The starting design was a nanobody (VHH) modelled against the Clp protease adaptor ClpS from Bacteroidota. All structures and effects on binding described here were computed rather than measured, and they may be mistaken.

Target sequence: MIFYNSIKDYENPKRQYEEEVLVLEDTDDVYKLIVHNDDVHTFDYVIDSLVEICKHTLEQAEQCTILIHYKGKCTVKTGSMELLKPMHEKLISRELTSEIV

Starting nanobody: ELQLVESGGGLVQAGGSLTVSCAASGRTKFIIGMGWSRQAPGKERELVAGIDSDGNTNYADTVKGRFTISRDNAKNTLYLQMNSLKPEDTAMYYCAAQGMGLGGGSHGYWGQGTQVTVSG

Residues are numbered sequentially along each chain, not by an antibody scheme.

The nanobody sat on ClpS mainly through two loops. CDR1 faced a helical, acidic surface, where its R27 formed salt bridges with target D44 and D48, its K29 paired with target E62, and its F30 lay against target F43, I47 and E62. CDR3 followed the target loop from N37 to T42, with binder M100, L102 and G103 making backbone-to-backbone hydrogen bonds to target F43, H41 and D38, respectively. Binder L102 also reached target V46 and I68, while binder H107 and Y109 met target T42.

## Candidate 1: R27M

The replacement R27M removed a CDR1 arginine that, besides its salt bridges, touched target I47 and L58. The variant's affinity was estimated to be close to that of the starting design, which remained the running best.

Methionine found no lasting partner, but binder T28 gained a hydrogen bond to target D44, and binder F30 reached target I66. These contacts may have offset the lost charge pairs.

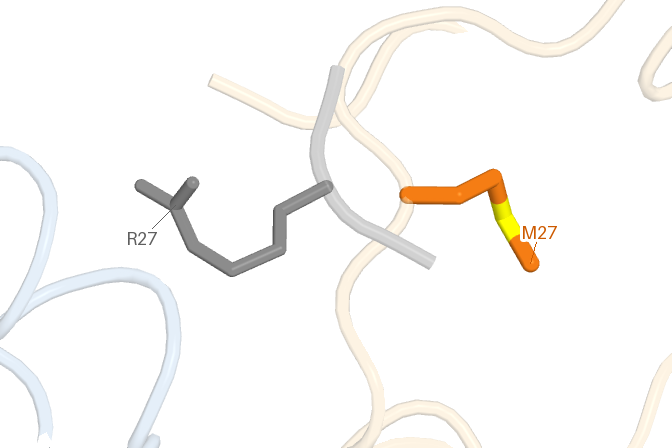
R27M is shown with the old binder laid onto the new pose and no target residue near enough to draw; close-ups show old side chains in gray, new ones in orange and target residues in blue. These views use one predicted model apiece and draw its polar contacts as dashes; the text follows the consensus of the predictions, so the two can differ.

## Candidate 2: F30Y/G99K

F30Y added a hydroxyl to the CDR1 ring beside target F43, I47 and E62, and G99K replaced a CDR3 glycine that had no regular partner. The variant was predicted to gain affinity and became the running best.

In a shifted pose, Y30 stayed against F43 and I47 and hydrogen-bonded to E62, while K99 lay along target T42 and formed a salt bridge with D44. Both a hydroxyl and a positive charge suit this acidic surface, so either could have contributed.

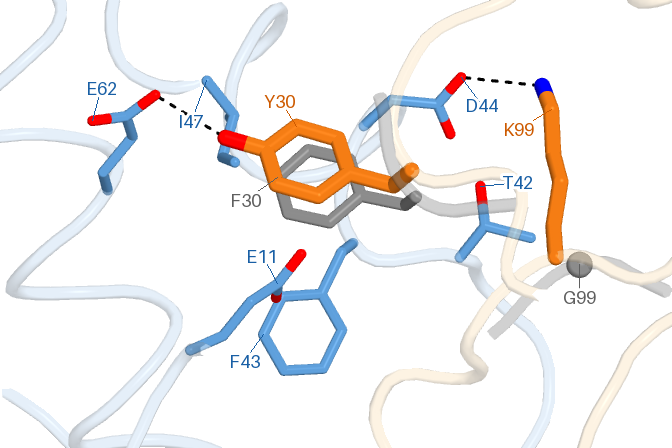
F30Y/G99K is shown with target T42, F43, D44, I47 and E62, the old binder laid onto the new pose.

## Candidate 3: Y30F/K99E

Y30F removed the hydroxyl bonded to target E62, and K99E reversed the charge paired with target D44. Carrying both, the modelled complex appeared far less stable than the running best.

No reliable pose emerged. Repulsion between binder E99 and target D44 is a plausible cause, perhaps compounded by the missing hydrogen bond.

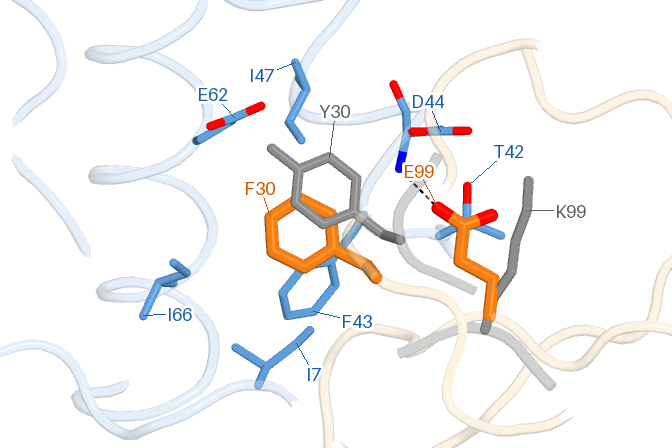
Y30F/K99E is shown with target T42, F43, D44, I47 and E62.

## Candidate 4: D54E/Q98V

D54E lengthened a CDR2 residue that grazed target K8, and Q98V shortened a CDR3 residue resting on target I2 and F3, near the target's N-terminus. Affinity was estimated to be lower than that of the running best.

Neither new residue kept hold of the target. The lost glutamine contacts may have mattered, or the branched valine may have altered the base of CDR3, but an effect of D54E cannot be excluded.

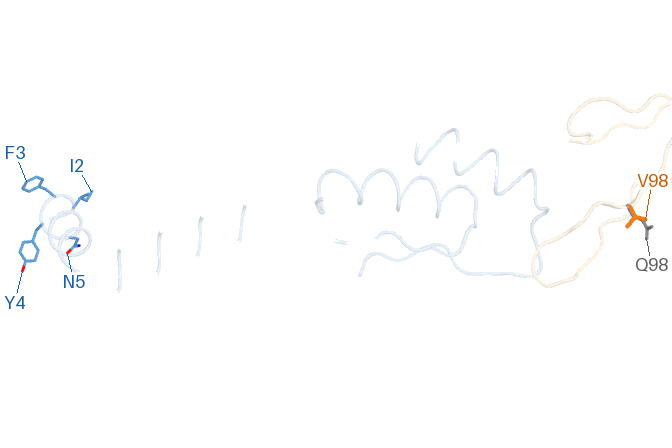
Q98V is shown with target I2, F3, Y4 and N5.

## Candidate 5: N58M/G104F

N58M replaced a CDR2 residue with a backbone hydrogen bond to target Y4, and G104F put a ring on a CDR3 glycine that only brushed target I7 and H69. The variant was expected to gain affinity, and both replacements were carried forward.

The pose moved, leaving M58 without a consistent contact, while F104 lay against target D39 and made a backbone hydrogen bond to it. This points to position 104 as the likelier contributor, although neither replacement was tried alone.

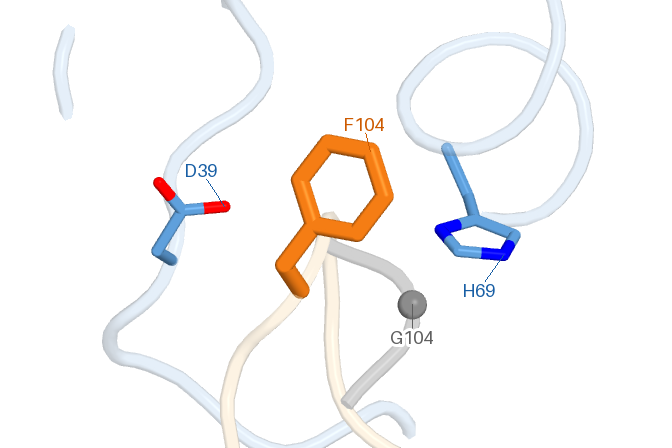
G104F is shown with target D39 and H69.

## Candidate 6: G103T/Y109E

G103T altered a CDR3 glycine whose backbone hydrogen-bonded to target N37, D38 and H69, and Y109E replaced a tyrosine by then only skimming target T42. With this pair, the computed complex appeared much less stable than the running best.

The binder could not be placed with confidence. Glycine permits close approaches and backbone angles that threonine resists, so the loop may have lost its fit. Adding glutamate near an acidic target could also have hurt.

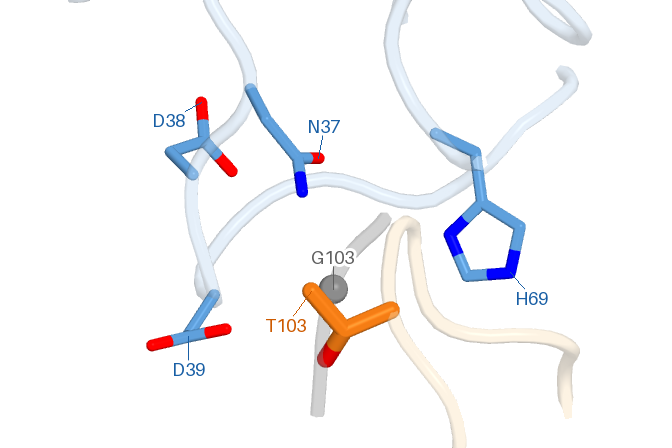
G103T is shown with target N37, D38, D39 and H69, the variant laid onto the earlier pose.

## Candidate 7: R27K/Y30E

In CDR1, R27K kept the positive charge facing target D44 and D48, while Y30E replaced the ring that touched target F43 and I47 and bonded to E62. The variant's affinity was estimated to be far below that of the running best.

There was no dependable pose to inspect. Since position 27 had tolerated methionine, suspicion falls on Y30E, which would remove hydrophobic contact and set a negative charge beside target E62.

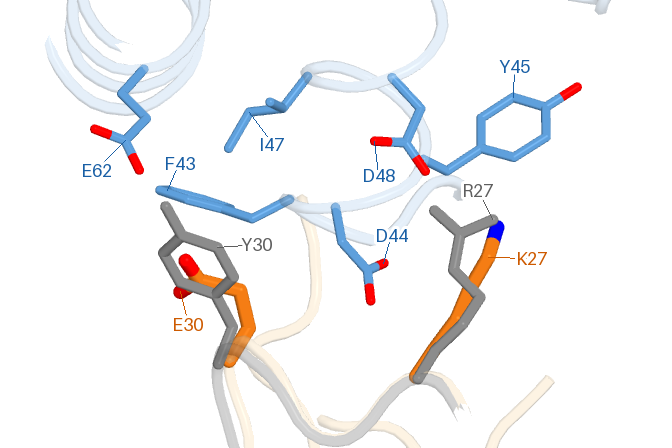
R27K/Y30E is shown with target F43, D44, I47, D48 and E62, the variant laid onto the earlier pose.

## Candidate 8: F104Y/H107I

F104Y added a hydroxyl to the CDR3 ring on target D39. H107I replaced a histidine that hydrogen-bonded to the backbone of target V40 and touched H41 and T42. The variant was predicted to lose a great deal of affinity relative to the running best.

Y104 kept the backbone bond to D39 but no longer rested against it, and I107, whose side chain cannot hydrogen-bond, touched only T42. The pose also shifted, and binder L102 lost packing against target D38, F43 and H69 while gaining other contacts. The cost may therefore have been spread along CDR3.

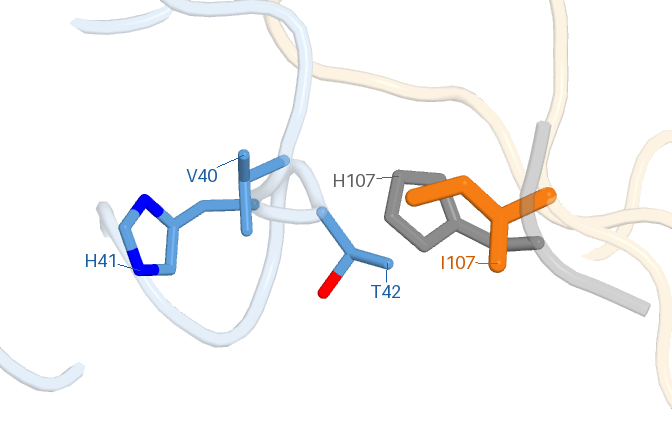
H107I is shown with target V40, H41 and T42.

## Candidate 9: L102Y

L102Y enlarged the CDR3 leucine nestled among target D38, F43, V46, I68 and H69. Carrying this single replacement, the modelled complex appeared far less stable than the running best.

No convincing pose was found. The pocket probably fits an aliphatic side chain of leucine's size and cannot accommodate a longer, rigid ring with a polar tip.

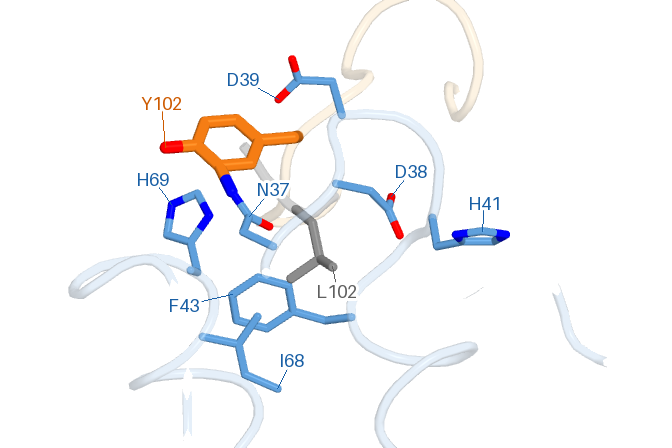
L102Y is shown with target N37, D38, H41, F43, I68 and H69.

## Candidate 10: K29V/M100Y

K29V replaced a CDR1 lysine then in slight contact with target D44, and M100Y replaced the CDR3 methionine that lay on target F43 and bonded to its backbone. Estimated affinity was much lower than that of the running best.

The pose was too uncertain for contacts to explain the result. Tyrosine might have crowded the backbone pairing, and losing lysine might have weakened attraction to the acidic surface.

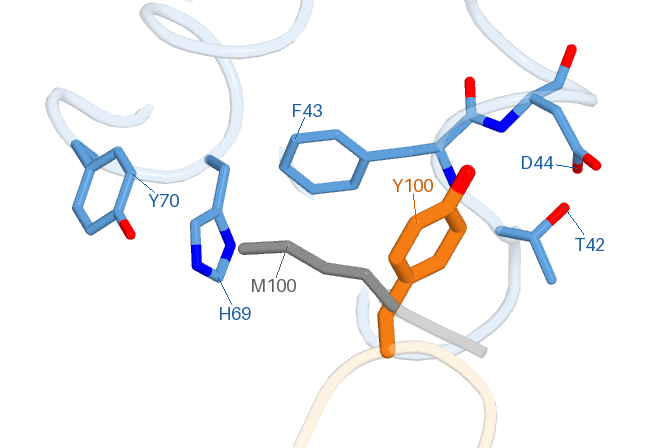
M100Y is shown with target T42, F43, D44, H69 and Y70, the variant laid onto the earlier pose.

## Candidate 11: G105A

G105A added a methyl group to a CDR3 glycine that scarcely reached target D39. The variant was predicted to gain affinity and became the running best.

The pose adjusted, and A105 settled against target D39 and V40. Here the credit belongs to a single replacement. The methyl probably filled a small gap, and it may also have made the loop less flexible, lowering the cost of ordering it on binding.

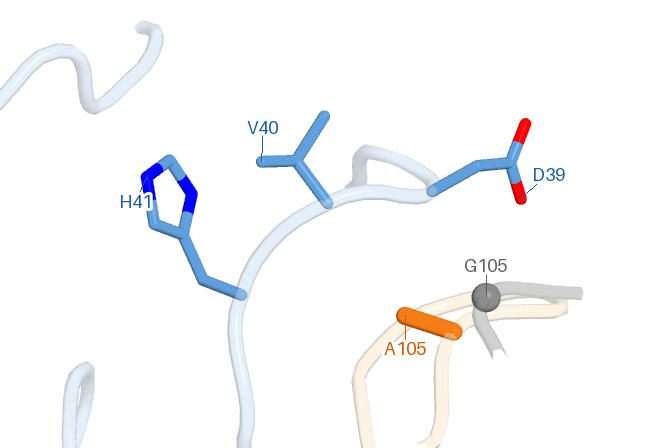
G105A is shown with target D39, V40 and H41.

## Candidate 12: Y30F/F104G

Y30F/F104G restored two starting residues, removing the hydroxyl bonded to target E62 and the ring lying on target D39. The computed complex appeared less stable than the running best.

In a shifted pose, F30 still touched target F43, I47 and E62 but lacked the hydrogen bond. G104 merely grazed target H69, and binder A105 also lost its contact with D39. This supports a role for the hydroxyl, the ring or both, without separating them.

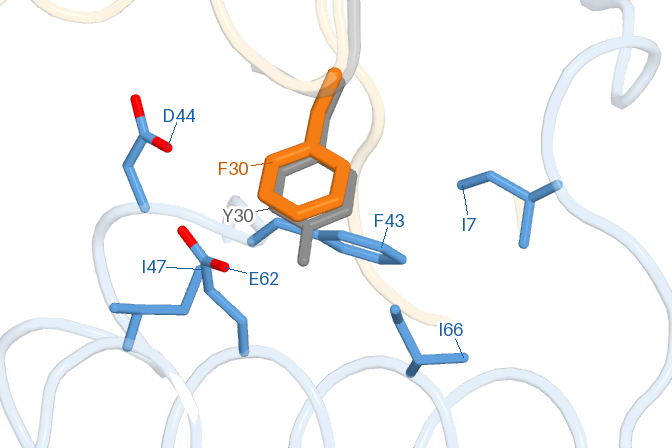
Y30F is shown with target F43, D44, I47, E62 and I66, the old binder laid onto the new pose.

## Candidate 13: R27S/L102H

R27S removed the arginine paired with target D44 and D48, and L102H replaced the leucine in the pocket lined by target F43, V46 and I68. The variant's affinity was estimated to be far lower than that of the running best.

No trustworthy pose resulted. Given the earlier single replacements at these positions, L102H is the likelier cause, since histidine, like tyrosine, brings a polar ring to a largely hydrophobic site.

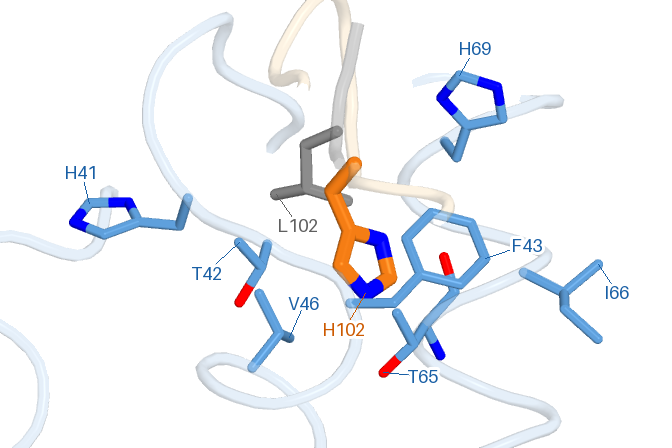
L102H is shown with target H41, F43, V46, T65 and H69, the variant laid onto the earlier pose.

## Candidate 14: M100R

M100R put a charged residue where the CDR3 methionine touched target F43 and H69. The variant was expected to keep about the same affinity as the running best, and it was not carried forward.

R100 retained both the backbone bond and the packing with F43, though it lost H69. Arginine's long, flexible stem can apparently stand in for methionine here.

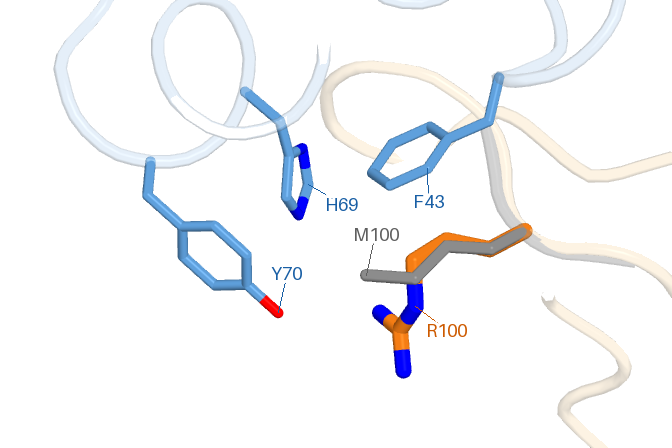
M100R is shown with target F43, H69 and Y70.

## Candidate 15: R27I/G101R

R27I removed the salt bridges to target D44 and D48, and G101R enlarged a CDR3 glycine that passed lightly over target H41, T42, F43 and H69. With both, the modelled complex appeared much less stable than the running best.

The binder had no well-defined placement. Position 101 lies between two residues bonded to the target's backbone and probably has no room for arginine, although isoleucine at 27 may have added to the loss.

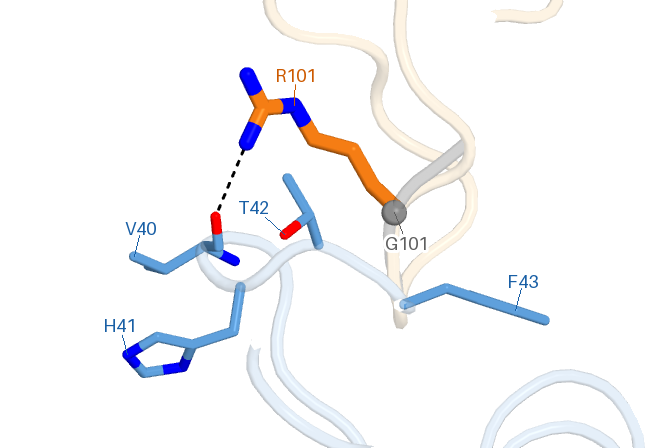
G101R is shown with target V40, H41, T42 and F43.

## Candidate 16: M100L

M100L exchanged the methionine on target F43 and H69 for a branched hydrophobic residue. Affinity was estimated to be lower than that of the running best.

L100 kept its interactions with F43 and lost H69, while binder H107 gained a hydrogen bond to the backbone of target V40. Arginine had also lost H69 at no evident cost, so the contacts alone do not explain the decline. The position may prefer a long, flexible side chain without early branching.

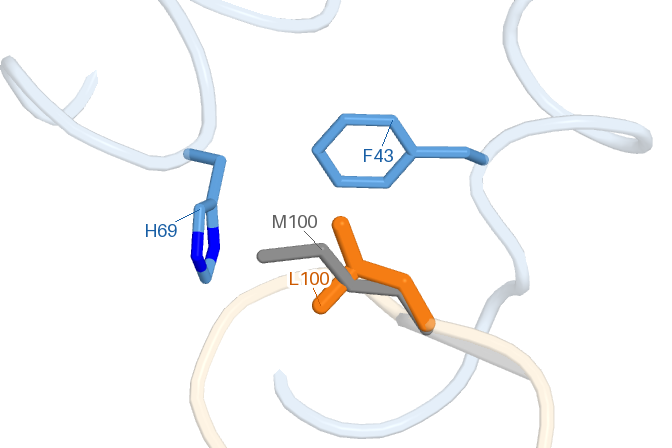
M100L is shown with target F43 and H69, the old binder laid onto the new pose.

## The overall best and what the predictions favor

Candidate 11 was the best design, carrying F30Y/N58M/G99K/G104F/G105A relative to the start. It was predicted to bind far better than the starting design, and its interface was modelled with confidence.

Final nanobody: ELQLVESGGGLVQAGGSLTVSCAASGRTKYIIGMGWSRQAPGKERELVAGIDSDGNTMYADTVKGRFTISRDNAKNTLYLQMNSLKPEDTAMYYCAAQKMGLGFASHGYWGQGTQVTVSG

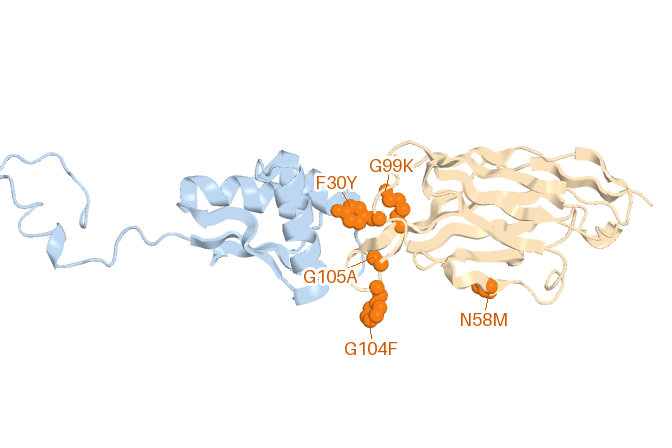
The whole final complex is shown with the target in pale blue, the binder in pale orange and the side chains that differ from the start as orange spheres.

The predictions favor a CDR3 that pairs its backbone with the target from N37 to F43 and places leucine at 102 among target F43, V46 and I68. Around that leucine, they favor a long, flexible residue at 100, either methionine or arginine, and alanine over glycine at 105. Paired replacements suggest, less firmly, keeping glycines at 101 and 103, phenylalanine at 104 and histidine at 107.

On the target's helical surface, the favored combination is binder Y30, covering target F43 and I47 while bonding to E62, with binder K99 opposite target D44. Binder R27 could give way to methionine with little predicted change, so a visible salt bridge need not be essential.

The predictions argue against polar rings at 102 and leucine at 100. They probably also disfavor bulk at 101 or 103, and acidic residues at 30 or 99, where the binder faces the target's own negative charges.